The target is a C-type lectin domain-containing protein from Cyprinodontoidei.

Target sequence: TFLECEPGWEKHGGNCYYFNTNKSSWTDSRRSCTDLGSDLVKIDSREEQMKLRGLMMNQTEKFWIGLTDSKEEGEWFWVNGSSLDESLSFWSEDQPGSKHGGNKTKDKDCVTMRKKRKDDLNNWFGRSCDETNRSICEKAA

Starting minibinder sequence: MSEEEELEEAIRDFEEYFEQLIEEGDEDVLDIVLDILASKYSDDIIDDVFDEQEDLIKEYLNQ

Here is the predicted structure of the unmutated complex.
């Protein structure tokens, strides 16, 4: 009843976040989050993006987030069904896909976040949904 | 040059710069290497390089 997160979850802005240690596909990662009473993270603010990036320990880690264009190619939607707000997007340069390969864009229907450089918040990369990665789960505190 | 050949080149560049900067005692080695690679390679290639060099990076970060 108090605004605290379970052991192993990180608190920020009224939400709790879990950085999964297991690697799996986007779909399996989402299922793992929902099994924990949560879902893949949705980035709602620059402050949330900053916090989550700051919790990443090193550049070897990358994490699925709850963004995909699987339902309508080229249109990005969060797991709660809302569309991506371009003013609150943090794509790395030339992401989510190759400027020359529309086919490559279709193959990269899911999104990871990676730490990258110090103070670089533009760290989203389009990746194949079948790739196995760790993930970030989010639920209300 | 194919994406596979470009990736192999980028991996070799990463290793060369990484080793050099560590030997020189620089701080923020990974940030510096990322900046150098960003002048030559796309972010897709660089993302793949960091995946391929995971073990090397982990050893460095663990001191």
């Amino acid at each position: 009843t108090f605004l605290e997160c379970e052991p192993g979850w990180e608190k920020h802005g009224g939400n709790c976040y879990y950085f999964n240690t297991n690697k799996s596909s986007w779909t399996d990662s989402r299922r793992s989050c929902t099994d924990l009473g949560s879902d893949l993270v949705k980035i709602d603010s620059r402050e949330e993006q900053m916090k989550l990036r700051g919790l990443m320990m090193n550049q070897t880690e990358k994490f699925w987030i709850g963004l995909t264009d699987s339902k309508e190619e080229g249109e990005w939607f969060w797991v709660n069904g809302s569309s991506l707000d371009e003013s609150l997007s943090f794509w790395s340069e030339d992401q989510p896909g190759s400027k020359h390969g529309g086919n490559k864009t279709k193959d990269k229907d899911c999104v990871t976040m990676r730490k990258k450089r110090k103070d670089d918040l533009n760290n989203w990369f389009g990746r194949s949904c079948d790739e196995t990665n760790r993930s970030i789960c989010e639920k209300a505190a | 040059m194919s994406e596979e050949e470009e990736l192999e080149e980028a991996i070799r560049d990463f290793e060369e710069y990484f080793e050099q900067l560590i030997e020189e005692g620089d701080e923020d080695v990974l940030d510096i290497v990322l900046d150098i690679l960003a002048s030559k390679y796309s972010d897709d290639i660089i993302d793949d390089v960091f995946d391929e060099q995971e073990d090397l990076i982990k050893e460095y970060l663990n001191q």

All structures and outcomes here are computed predictions, and none has been tested by experiment.

## Step 1: positions 50 and 51

F50Y+D51I alters helix 3 of the starting binder, our first parent. Phe50 rests against target Gln59, while Asp51 forms salt bridges with target Lys62, Arg114 and Arg127. After these replacements, predicted affinity is lower, so the parent stays. The variant has no reliable binding pose. Isoleucine cannot pair with those positive charges, a likely cost, although Tyr50 may contribute.

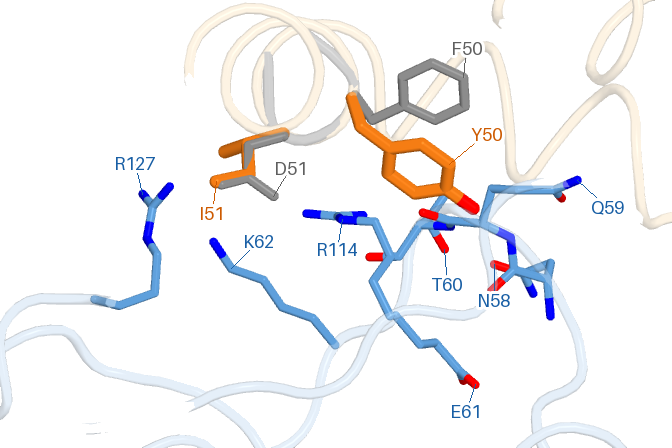
D51I+F50Y overlaid on the parent's pose near target Gln59, Lys62, Arg114 and Arg127, with old side chains gray, new ones orange and target residues blue. In every panel, a dashed line is a polar contact in that particular model; the text goes by what most predictions agree on, which may be fewer bonds.

## Step 2: positions 12 and 47

In R12E+D47S, Arg12 of helix 1 has no lasting target contact, whereas Asp47 of helix 3 pairs with target Lys62, Arg114 and Arg127 and touches Phe125. The model says the pair weakens the interface, and it is discarded. No dependable pose emerges, plausibly because serine leaves this basic cluster short of negative charge.

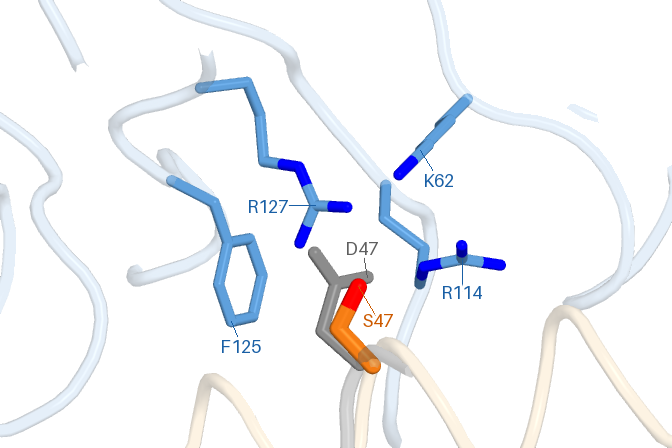
D47S overlaid on the parent's pose, with target Lys62, Arg114, Phe125 and Arg127.

## Step 3: positions 35, 43 and 54

D35E+D43K+E54K replaces acids that form salt bridges with target Arg117, Lys116 and Lys23, respectively. Asp43 also hydrogen-bonds to target Ser92 and the Glu93 backbone. The likely result is a loss in affinity, and the parent stands. The pose is uncertain, perhaps because the new lysines would face target lysines.

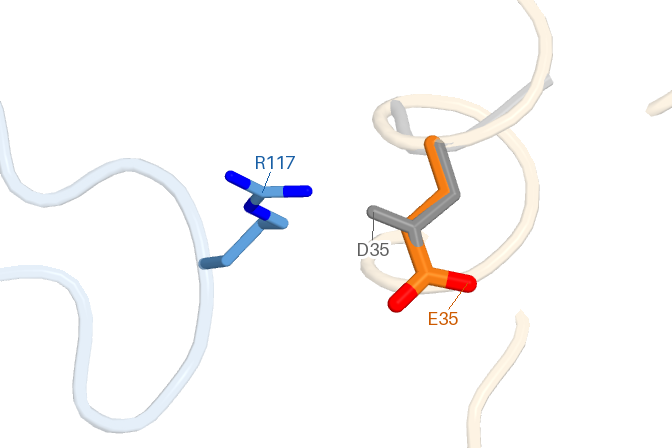
D35E overlaid on the parent's pose beside target Arg117.

## Step 4: positions 50, 54 and 57

F50W+E54L+I57Y changes helix 3 where Phe50 touches target Gln59, and Glu54 and Ile57 touch target Thr60. Predicted affinity falls, so the set is dropped. The model cannot place this variant with confidence. Larger rings may crowd the target loop, and leucine cannot keep Glu54's salt bridge to target Lys23.

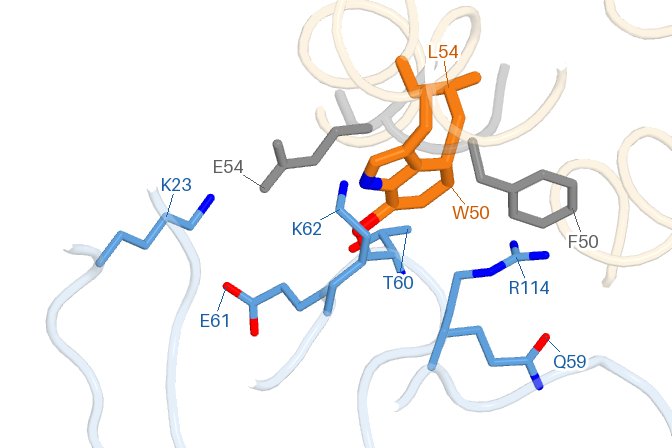
F50W+E54L near target Lys23, Gln59 and Thr60.

## Step 5: positions 34, 51 and 54

L34I+D51E+E54D varies shape while preserving charge. Leu34 of helix 2 lies against target Lys116 and Arg117, Asp51 meets the basic cluster, and Glu54 meets target Lys23. The modelled interface weakens, and the parent stays. With no trustworthy pose, we can only infer that reach or branching matters somewhere among these positions.

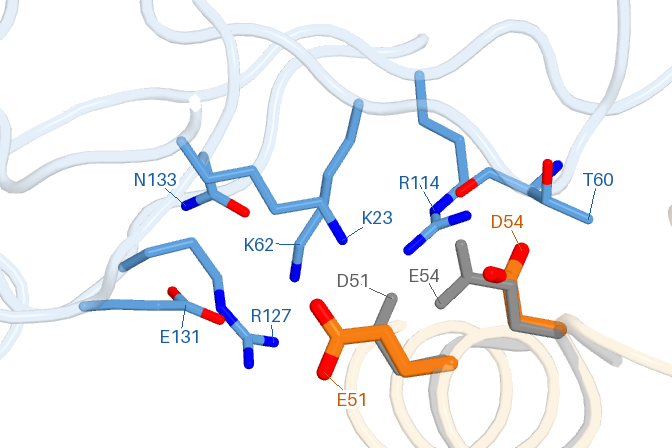
D51E+E54D overlaid on the parent's pose, with target Lys23, Lys62, Arg114 and Arg127.

## Step 6: positions 34 and 43

L34W+D43H replaces the leucine against target Lys116 and Arg117, and the aspartate that pairs with Lys116 but sits near the like-charged target Glu93. The prediction is a large gain in affinity, and this becomes the parent.

Trp34 keeps the leucine's contacts and extends to target Arg114 and Phe125. His43 hydrogen-bonds to target Ser92 and Glu93, and the Asp47 backbone gains a hydrogen bond to target Arg114. A broad indole suits long basic side chains and aromatic neighbors, while histidine may ease repulsion. This step cannot separate the two effects.

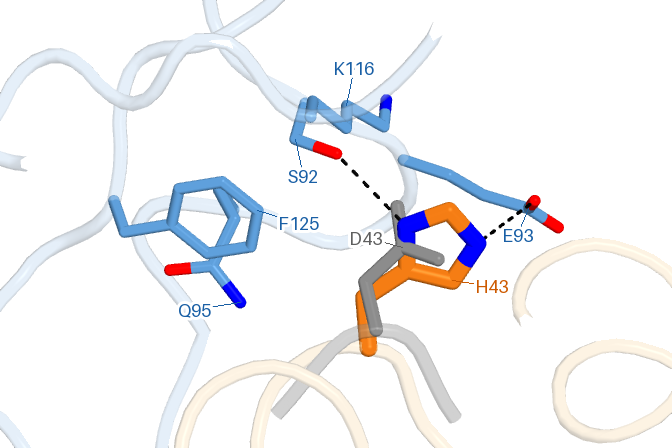
D43H with target Ser92, Glu93 and Lys116.

## Step 7: positions 3 and 51

E3R+D51E replaces Glu3 of helix 1, which grazes target His100 and Gly101, and Asp51 at the basic cluster. Predicted affinity is much lower, so neither is kept. Again, a Glu51 variant lacks a reliable pose. The extra methylene may misplace the carboxylate, though Arg3 could share the blame.

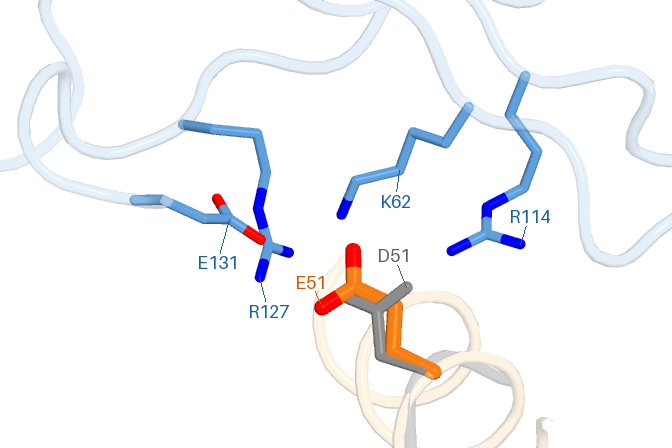
D51E overlaid on the parent's pose, with target Lys62, Arg114, Arg127 and Glu131.

## Step 8: positions 31, 35 and 50

In D31E+D35F+F50T, Asp31 of helix 2 hydrogen-bonds to target Gln59 and the Lys118 backbone, Asp35 pairs with target Arg117, and Phe50 touches target Gln59. The model indicates a far weaker interface, and the set is discarded. No pose is convincing. Disturbing polar contacts and shrinking a packing residue could each be responsible.

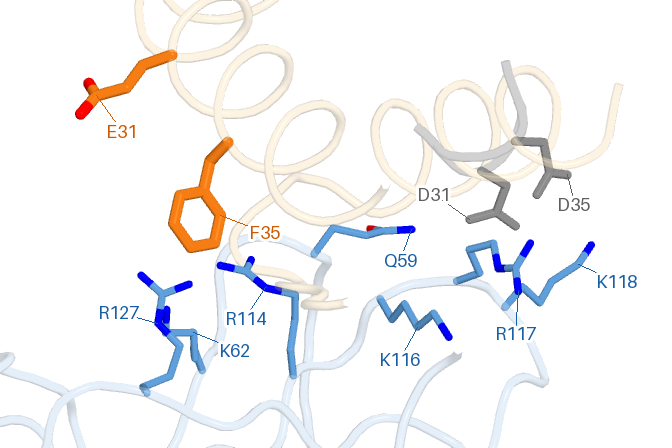
D31E+D35F overlaid on the parent's pose, with target Gln59, Arg117 and Lys118.

## Step 9: positions 30, 47 and 50

L30N+D47E+F50Y changes Leu30 and Phe50, both against target Gln59, and Asp47 at the basic cluster. A large loss in affinity is expected, and the parent stands. The pose is unresolved. Glutamate may be too long here, or the more polar residues at 30 and 50 may pack poorly.

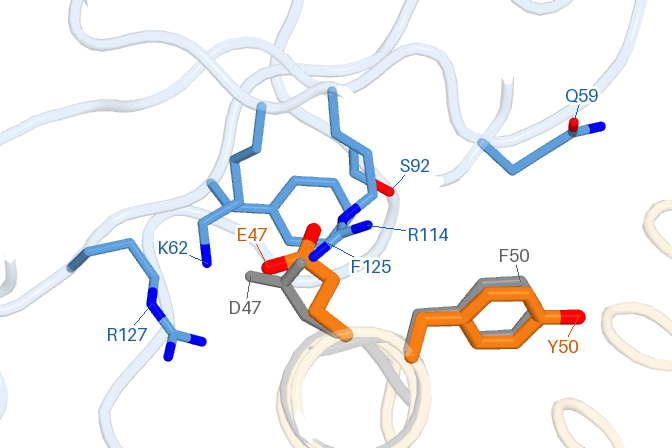
D47E+F50Y overlaid on the parent's pose, with target Gln59, Lys62, Arg114 and Arg127.

## Step 10: positions 43, 54 and 57

H43L+E54S+I57L replaces His43, which bonds to target Ser92 and Glu93; Glu54, which pairs with target Lys23; and Ile57, which touches target Thr60. Predicted affinity drops, and the parent stays. Leu43 touches the same residues without hydrogen bonds, Ser54 loses the salt bridge and only brushes Thr60, and Leu57 keeps its contact. The missing polar interactions are the likely cost.

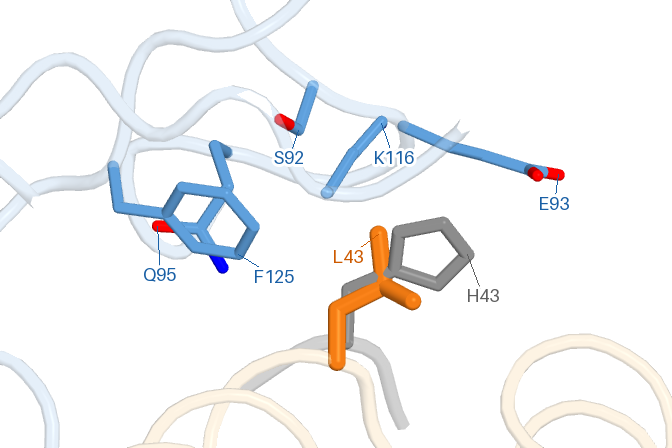
H43L with target Ser92 and Glu93.

## Step 11: positions 44 and 58

D44S+K58L acts on helix 3. Asp44 hydrogen-bonds to target Gln95 and pairs with Lys108, while Lys58 rests on target Thr60. The model says the interface strengthens, making this the new parent. Ser44 keeps the hydrogen bond without the salt bridge, Leu58 keeps the Thr60 contact, and His43 shifts its bond to the backbone of target Glu93. Leucine may suit threonine's methyl group, but the contacts do not clearly explain the gain.

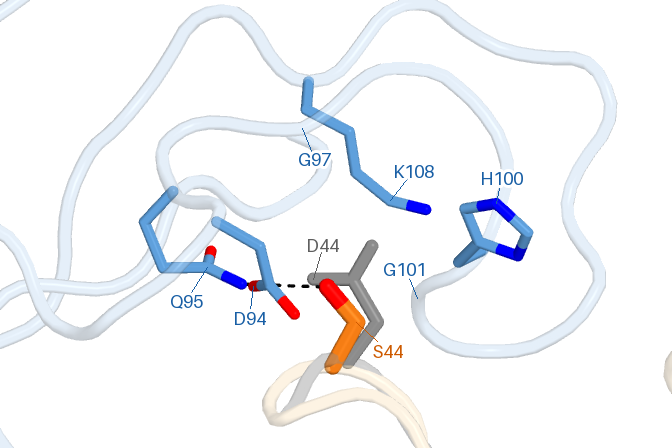
D44S with target Gln95 and Lys108.

## Step 12: positions 18, 26 and 35

In F18L+D26E+D35S, only Asp35 has a persistent target contact, its salt bridge with Arg117. Affinity probably rises, and all three are carried forward. Ser35 hydrogen-bonds to target Arg117, Leu18 in helix 1 and Glu26 in a loop stay off the interface, and His43 loses its bonds to target Ser92 and the Glu93 backbone. These contacts offer no obvious reason, so an effect on the binder's own fold is possible.

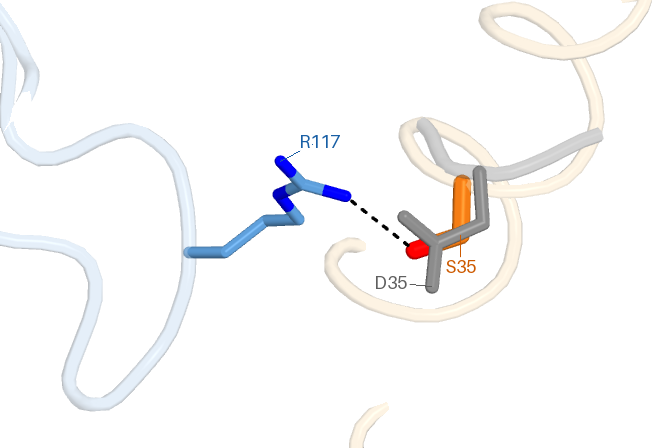
D35S beside target Arg117.

## Step 13: positions 3, 47 and 58

E3F+D47S+L58Y replaces Glu3, now clear of the target, Asp47 at the basic cluster, and Leu58 against target Thr60. Predicted affinity is far lower, and the set is dropped. Ser47 hydrogen-bonds to target Arg114 and still touches Phe125, but its salt bridges vanish. Tyr58 scarcely meets Thr60, and Phe3 makes no steady contact. As in step 2, lost charge is the leading suspect.

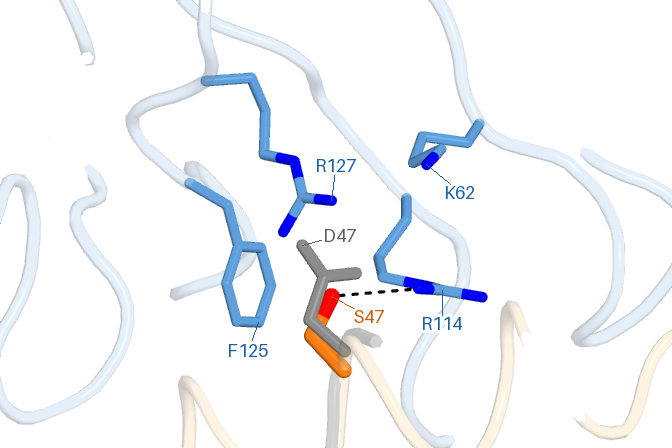
D47S with target Lys62, Arg114, Phe125 and Arg127.

## Step 14: positions 39 and 43

S39K+H43D changes Ser39 of helix 2, which has no stable target contact, and His43, which bonds to target Glu93 and, through its backbone, Asp94. The modelled interface is about as strong as before, and the parent is retained. Lys39 adds no lasting contact. Asp43 regains its bonds to target Ser92 and Lys116 but also its like-charge approach to Glu93, effects that may cancel.

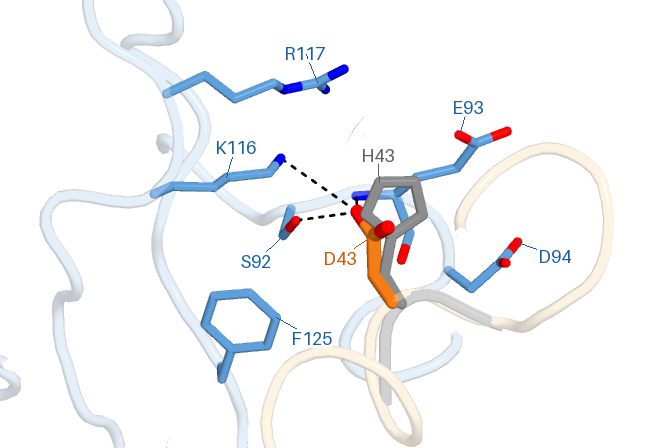
H43D with target Ser92, Glu93, Asp94 and Lys116.

## Step 15: positions 35 and 44

S35V+S44Q replaces serines that hydrogen-bond to target Arg117 and Gln95, respectively. The expected result is a loss in affinity, so both serines stay. Gln44 preserves its hydrogen bond, while Val35 merely leans on Arg117. Losing the polar partner at 35, or putting a β-branched residue in a helix, may be the cost.

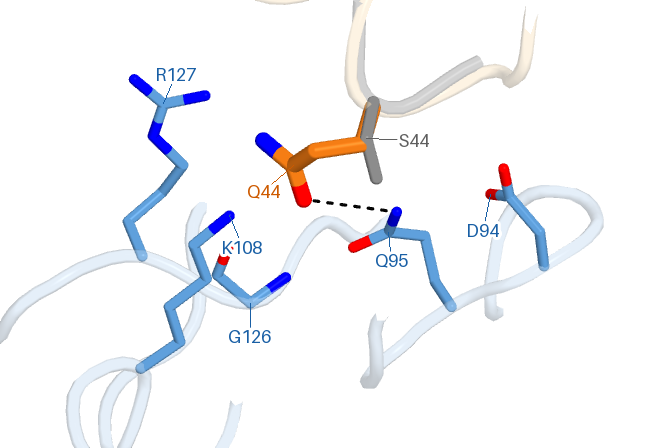
S44Q with target Gln95 and Lys108.

## Step 16: positions 3 and 43

E3R+H43D replaces the noncontacting Glu3 and the histidine beside target Glu93 and Asp94. Predicted affinity is essentially unchanged, and the parent stays. Arg3 nears the like-charged target Lys108, and Asp43 again pairs with target Lys116. Ser44 loses its bond to target Gln95, and Asp47 its bridge to target Lys62. Because aspartate at 43 is twice tolerated, Trp34 probably supplied most of the gain in step 6.

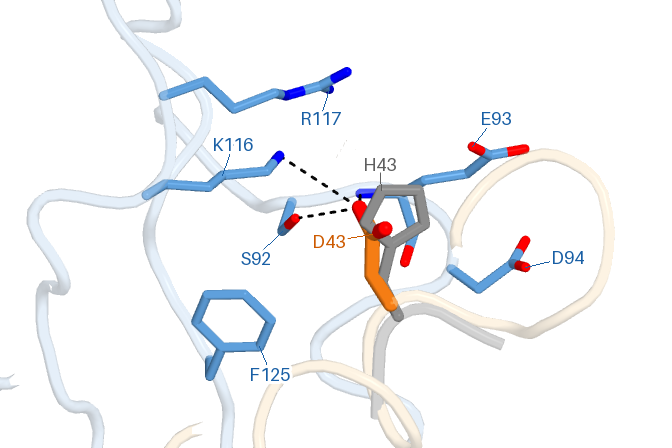
H43D with target Ser92, Glu93, Lys116 and Phe125.

## Step 17: positions 35 and 43

S35E+H43R replaces the serine bonded to target Arg117 and the histidine bonded to target Glu93. The model predicts a much weaker interface, and neither is kept. No reliable pose is found. As in step 3, Glu35 accompanies a long cation at 43, which target Lys116 may repel; either replacement could be responsible.

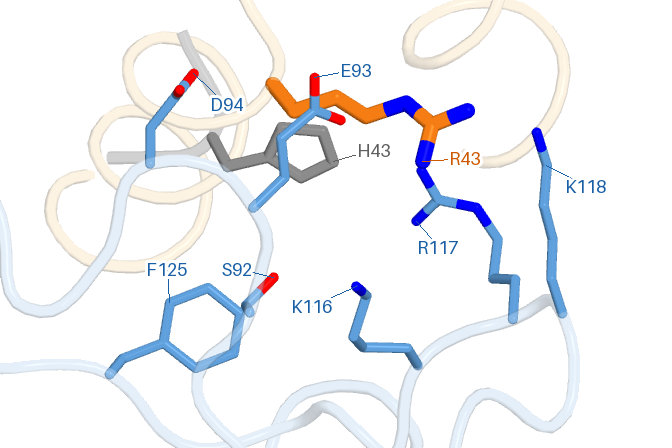
H43R with target Glu93, Lys116 and Arg117.

## What the predictions favor

The best design comes from step 12 and carries F18L+D26E+L34W+D35S+D43H+D44S+K58L. Its interface is confidently modelled, and its predicted binding is far stronger than that of the start.

Final sequence: MSEEEELEEAIRDFEEYLEQLIEEGEEDVLDIVWSILASKYSHSIIDDVFDEQEDLILEYLNQ

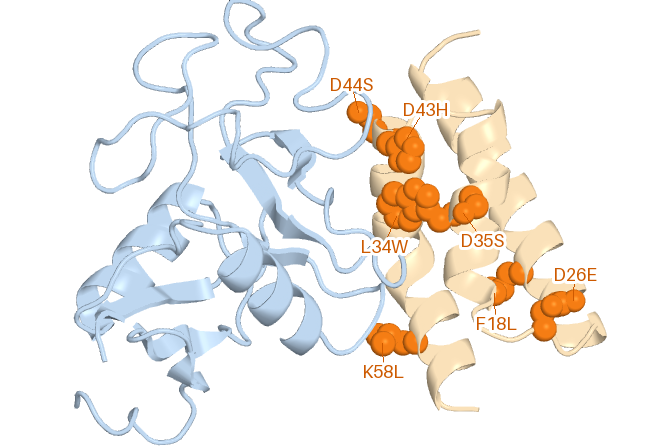
The final complex, with the target pale blue, the binder pale orange and side chains that differ from the start as orange spheres.

The predictions favor aspartates at binder positions 47 and 51, facing target Lys62, Arg114 and Arg127, with tryptophan at 34 spanning target Arg114, Lys116, Arg117 and Phe125. Around this center, binder Asp28, Asp48 and Glu54 pair with target Lys118, Arg127 and Lys23, and binder Asp31 bonds to target Gln59 and the Lys118 backbone.

Serine serves at binder positions 35 and 44, and either histidine or aspartate at 43. The target loop from Asn58 to Thr60 is covered by the nonpolar binder residues Leu30, Phe50, Ile57, Leu58 and Leu61.

Although the replacements were all tested in combination, the predictions argue against neutralizing or lengthening Asp47 or Asp51, placing lysine or arginine at 43, replacing Phe50 or Glu54, and adding bulky rings at 57 or 58.